The target is a methyltransferase small domain-containing protein from Alicyclobacillus.

Target sequence: MSATNRALTKRHPYDAYSTPAWVTEAIVREIVWGTDPHILEPCVGQGAILNVLVNSPVVPPAYYDYCEIQEDRDFLTYDFNDRRFDFVITNPPFSLAQEFIERSLTLANCVIMLLRLNFLASRQRKEWWQKHPPTAIHVLTKRPSFTGKGTDATDYAWFVWDTTGRQKRGLYWL

Starting binder sequence: MKKKLKEEHFKSPEKLRKFLKSLGGKGLDFEDFMKALRKVPKLTKKQKQFLTETQLEVAYEIKKEKRK

All structures and binding outcomes described here are computed predictions, with no affinity measurements behind them.

## Step 1: T52E

Binder T52, in helix 4, rests against target Y66. Replacing it with glutamate is predicted to be severely damaging, so the starting design remains the reference. The variant cannot be placed reliably on the target, perhaps because a longer, charged side chain fits poorly against the aromatic ring.

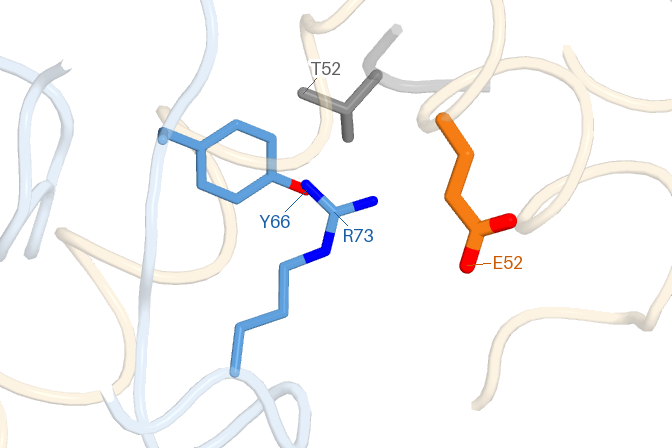
T52E overlaid on the reference pose near target Y66 and R73, with the old side chain gray, the new one orange and target residues blue. In every panel, a dashed line is a polar contact in that particular model; the text counts only contacts that most of the models share.

## Step 2: Y60R+K63D

In helix 4, binder Y60 hydrogen-bonds to target D36 and Y63 and packs against them, P61 and A62. Binder K63 hydrogen-bonds to the target backbone at L53, V54, S56 and V59, and touches P60 and P61. Predicted binding is far weaker, and the pair is dropped. No dependable pose emerges. Aspartate cannot donate hydrogen bonds to backbone carbonyls as lysine does, but either substitution could be responsible.

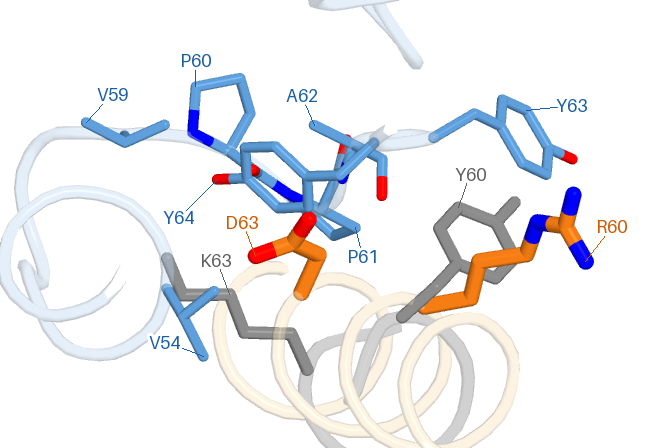
Y60R+K63D overlaid on the reference pose near target V54, V59, P61 and Y63.

## Step 3: H9D+Y60R

Binder H9, in helix 1, has no persistent target contact, while Y60 bonds to target D36 and Y63. The pair is predicted to be highly deleterious and is discarded. The binding geometry is again uncertain. Y60R, shared with step 2, is the likelier cause, although an effect of H9D on the fold cannot be excluded.

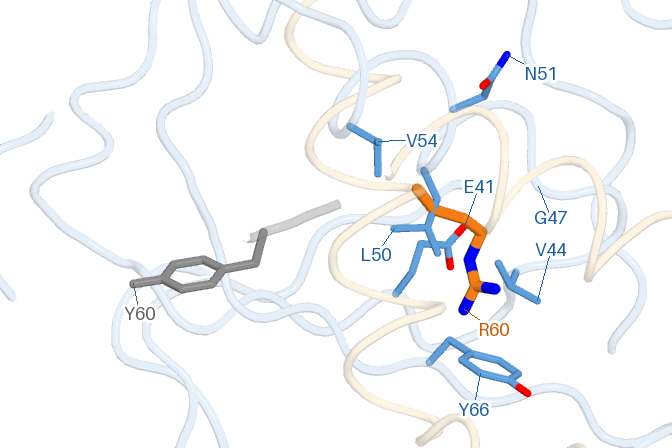
Y60R overlaid on the reference pose, with target V44, L50, N51 and Y66 among the residues drawn.

## Step 4: R38K

Binder R38, in helix 3, hydrogen-bonds to target Q46 and the backbone of G45. Lysine is predicted to be neutral, and the reference keeps arginine. K38 only grazes target Y14 and Q46, which suggests that those hydrogen bonds are dispensable, at least while the positive charge remains.

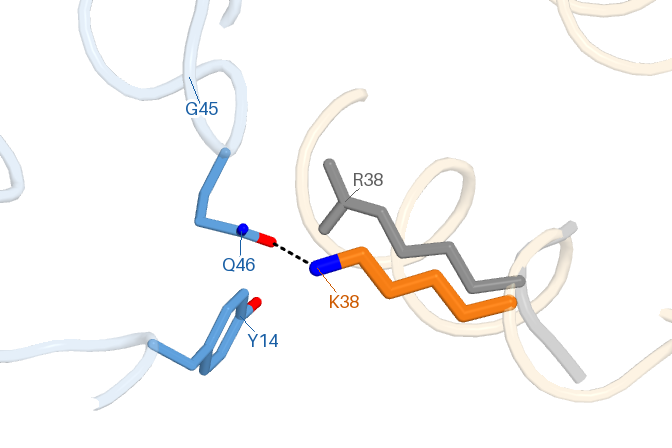
R38K beside target Y14, G45 and Q46.

## Step 5: E31R

Binder E31, in helix 3, lies against target G47, A48 and N51 and hydrogen-bonds to N51. Arginine is predicted to be advantageous, and E31R enters the reference. R31 keeps the packing without the hydrogen bond. The contacts do not explain the gain, though removing a negative charge here may help.

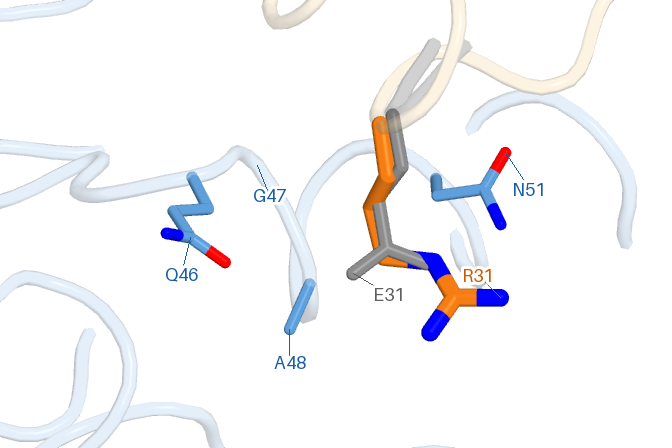
E31R against target G47, A48 and N51.

## Step 6: K63L

Binder K63 touches target P61 and bonds to the backbone of L53, V54, S56 and V59, where a target helix gives way to a loop. With leucine, predicted binding is far weaker, so lysine stays. The variant has no reliable placement. Lysine's ammonium group probably caps the exposed carbonyls at the helix end, which a hydrocarbon side chain cannot do.

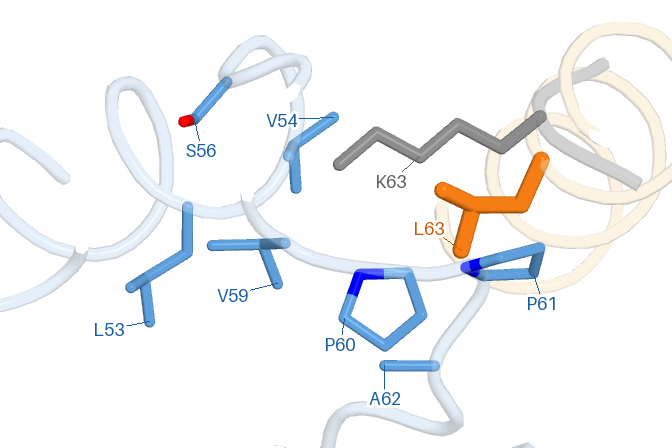
K63L overlaid on the reference pose near target L53, V54, S56 and V59.

## Step 7: L28M+E53V

Binder loop residue L28 brushes target N51 and N55, and binder E53, in helix 4, forms a salt bridge with target R73. The pair is predicted to be tolerated, without a gain, and is not adopted. M28 makes no lasting contact, and V53 only skims target D65, Y66 and R73. Binder L56 gains packing against target L50, while binder R67 loses it against target P60. The salt bridge appears replaceable.

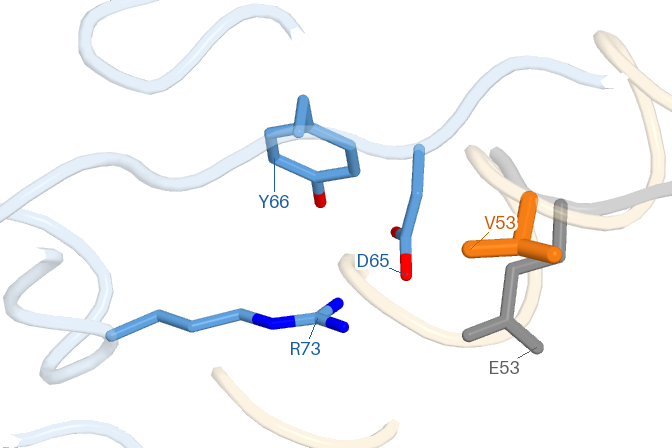
E53V near target D65, Y66 and R73.

## Step 8: E53D+Y60L

Binder E53 pairs with target R73, and binder Y60 bonds to target D36 and Y63. Predicted binding is weaker, leaving the reference unchanged. D53 loses the salt bridge and sits near the like-charged target D65. L60 still packs against target P61, A62 and Y63 but forms no hydrogen bonds, and binder K64 loses its salt bridge to target D36. Repulsion and lost polar contacts may both contribute.

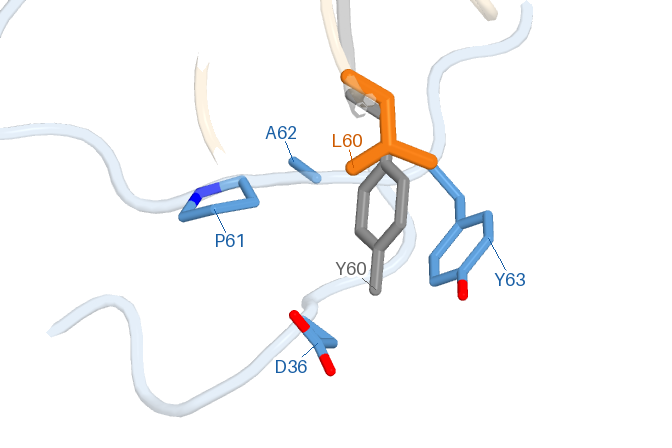
Y60L beside target D36, P61, A62 and Y63.

## Step 9: Q49K+Y60N

Binder Q49, in helix 4, hydrogen-bonds to the backbone of target E71 and leans on R73, while binder Y60 covers target D36 and P61 to Y63. The combination is predicted to be severely damaging and is set aside. No trustworthy pose results. Asparagine may be too small to replace the ring, but its effect cannot be separated from that of Q49K.

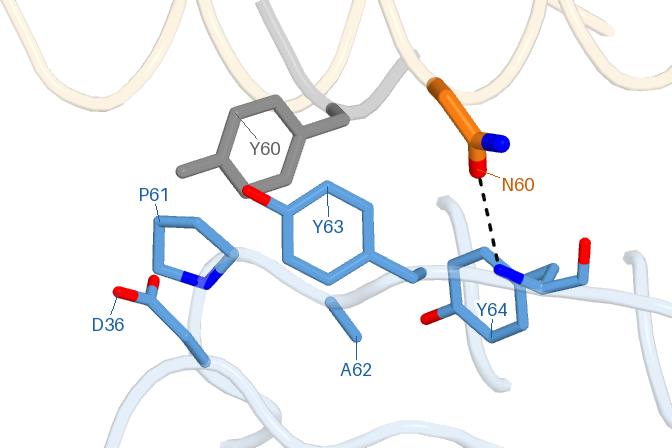
Y60N with target D36, P61, Y63 and Y64.

## Step 10: Y60H

Binder Y60, the hydrogen-bond partner of target D36 and Y63, now changes alone. Histidine is predicted to be deleterious, so tyrosine stays. H60 preserves packing with target P61, A62 and Y63 but loses the hydrogen bonds and the contact with D36. This points to the value of tyrosine's reach and hydroxyl group.

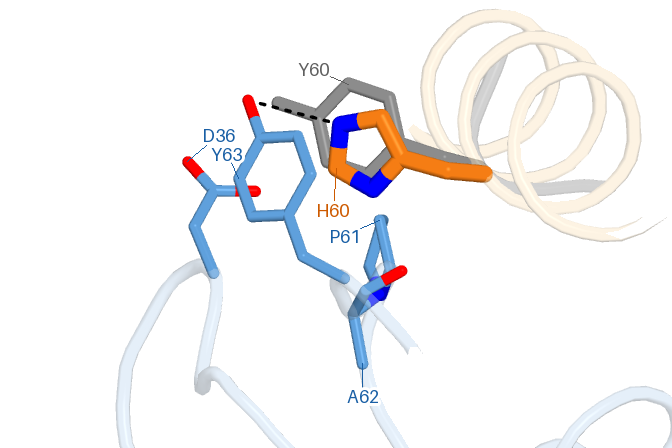
Y60H near target D36, P61, A62 and Y63.

## Step 11: R38L+K45T

In the current reference, binder R38 bonds to the backbone of target G45 and forms a salt bridge with E71. Binder K45, in helix 4, pairs with target D72. Predicted binding is weaker, and neither substitution is kept. L38 has no stable contact, and T45 scarcely reaches target E71. Nearby, binder F30 trades packing against target N51 for V44, and binder R31 loses target A48. Removing positive charges that face an acidic loop is a plausible cause.

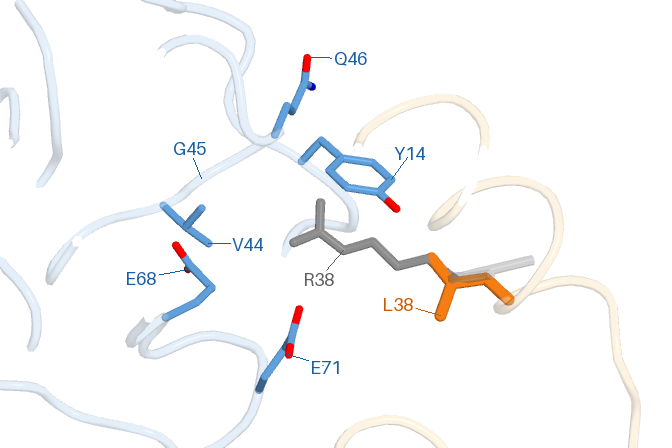
R38L near target G45, Q46, E68 and E71.

## Step 12: F30H

Binder F30, in helix 3, nestles against target G47, L50 and N51, and its backbone hydrogen-bonds to N51. Histidine is predicted to be highly damaging, and phenylalanine is retained. The modelled complex is too uncertain to assign contacts. A smaller, more polar ring probably suits the nonpolar surface around target L50 poorly.

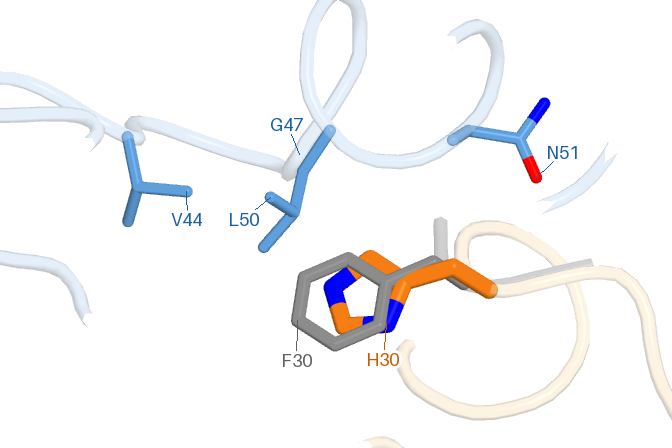
F30H with target V44, G47, L50 and N51.

## Step 13: R38K+K64E

Binder R38 engages target G45 and E71, while binder K64, in helix 4, forms a salt bridge with target D36 and touches P61. The pair is predicted to be deleterious and is dropped. K38 lightly contacts target Y14 and Q46, and E64 puts a negative charge beside D36. Binder R67 picks up a salt bridge to D36 but loses target P60. Because R38K alone is predicted to be neutral in the starting design, the charge reversal is the likelier cause.

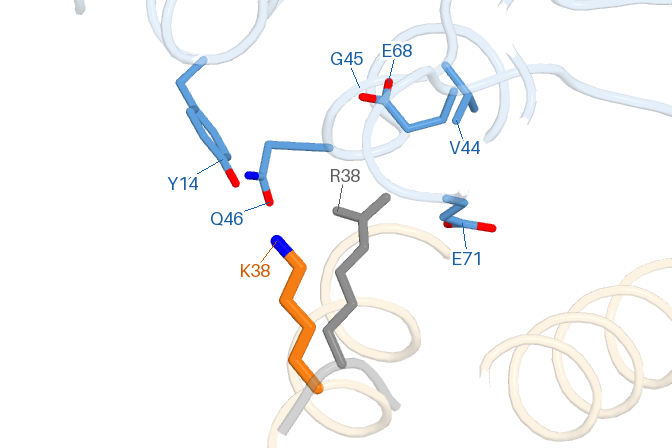
R38K near target Y14, G45, Q46 and E71.

## Step 14: K45R

Binder K45 lies against target D72 and forms a salt bridge with it. Arginine is predicted to be neutral, so the reference keeps lysine. R45 preserves the bridge and adds packing against target E71, suggesting that either positive side chain serves this acidic loop.

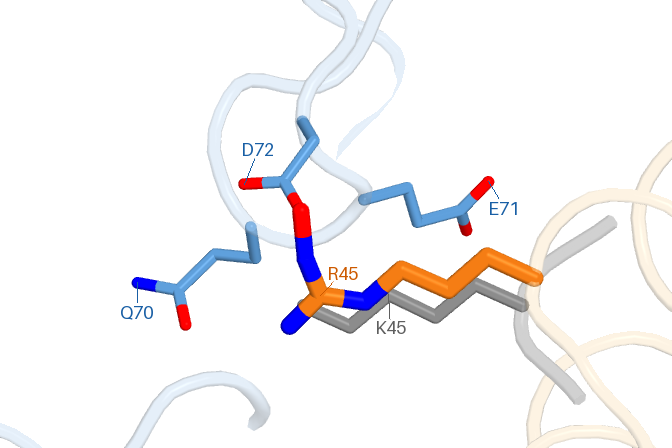
K45R beside target Q70, E71 and D72.

## Step 15: R31Q+Q55Y

Binder R31 sits against target G47, A48 and N51, while binder Q55, in helix 4, has no consistent target contact. Predicted binding is much stronger, and this variant becomes the reference. Q31 packs against the same residues, and Y55 also lacks a steady partner, so the contacts do not explain the gain. Effects on the binder's own structure are possible, and neither substitution can be credited alone.

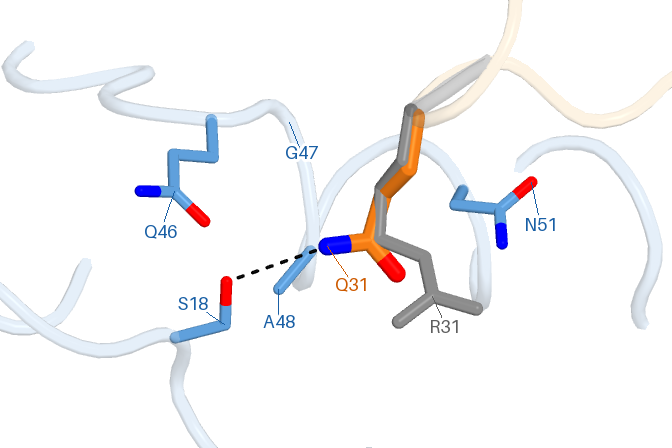
R31Q near target S18, G47, A48 and N51.

## Step 16: D29Q+K63L

Binder loop residue D29 makes glancing contact with target N51 and N55, and binder K63 bonds to the target backbone at L53, V54, S56 and V59. The pair is predicted to be severely deleterious and is discarded. As in step 6, no reliable pose emerges. Loss of the lysine could account for this, leaving the effect of D29Q unknown.

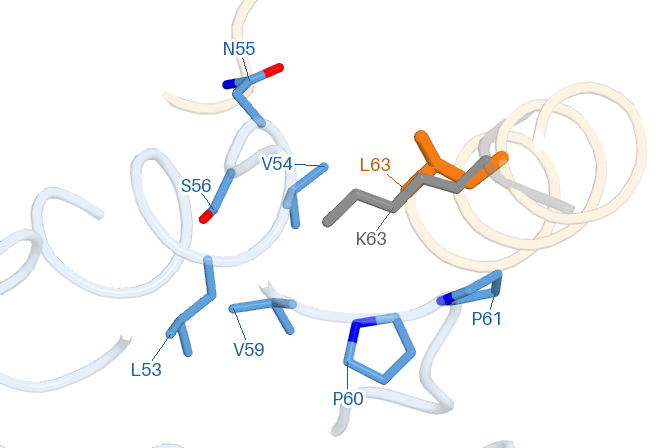
K63L with target L53, V54, S56 and V59.

## Step 17: Y60W+K64F

Binder Y60 hydrogen-bonds to target D36 and Y63, and binder K64 forms a salt bridge with the same aspartate. Predicted binding is weaker, so the reference stands. W60 packs against target P61, A62 and Y63, and F64 against P61, but neither bonds to D36. Binder R67 pairs with D36 instead, giving up its hydrogen bonds to the target backbone at P57 and V59. Aromatic bulk seems a poor exchange for this polar network.

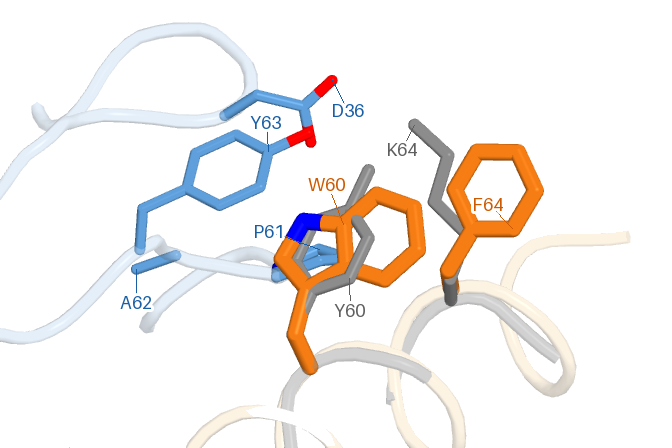
Y60W+K64F beside target D36, P61, A62 and Y63.

## Step 18: T52L+Y60V

Binder T52 touches target Y66, and binder Y60 spans target D36 and P61 to Y63. The combination is predicted to be damaging and is not adopted. L52 keeps the contact with Y66, while V60 packs against target P61, A62 and Y64 without hydrogen bonds. Binder D29 and M34 gain packing against target N51 and Q46, respectively, but binder L28 loses its backbone bond to target N55 and binder K64 its bridge to target D36. Losing tyrosine is the likelier cause, though T52L is not tested alone.

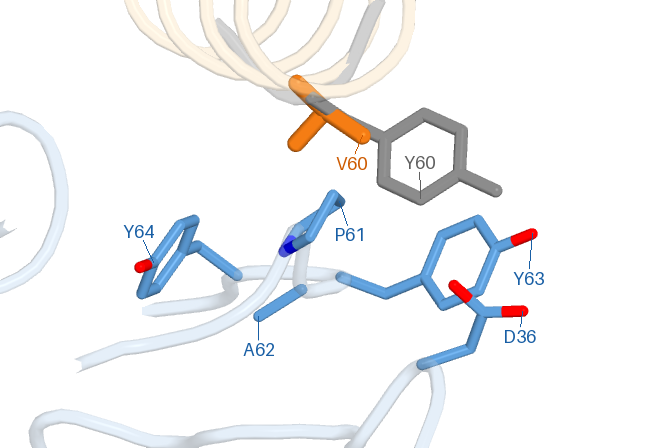
Y60V near target D36, P61, A62 and Y64.

## The resulting design

The best design comes from step 15 and carries E31Q+Q55Y relative to the start. Its predicted binding is much stronger than the starting binder's, and its interface is modelled with confidence.

Final binder sequence: MKKKLKEEHFKSPEKLRKFLKSLGGKGLDFQDFMKALRKVPKLTKKQKQFLTETYLEVAYEIKKEKRK

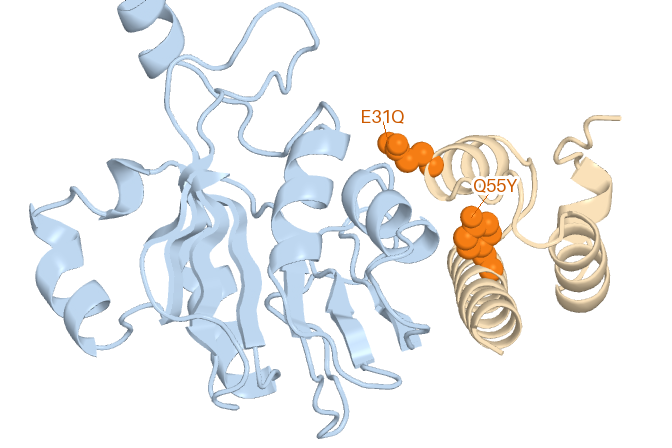
The final complex, with the target pale blue, the binder pale orange and the side chains changed by E31Q+Q55Y as orange spheres.

## What the target wants

The predictions favor a binder anchored by a nonpolar ring at F30 against target G47, L50 and N51, a tyrosine at 60 bonding to target D36 and Y63, and a lysine at 63 meeting the backbone at the target's helix end. Single substitutions support each of these. Paired substitutions also suggest keeping positive charge at binder 64, facing target D36, and at binder 38 and 45, near target E71 and D72, where lysine or arginine is tolerated.

Binder Q31 and Y55 are favored together, while positions 28 and 53 appear to allow some variation. The predictions argue against glutamate at binder 52, histidine at 30 and leucine at 63, and less directly against acidic side chains close to target D36 or D65. Every variant that replaces binder Y60 has weaker predicted binding, even when much of its packing survives.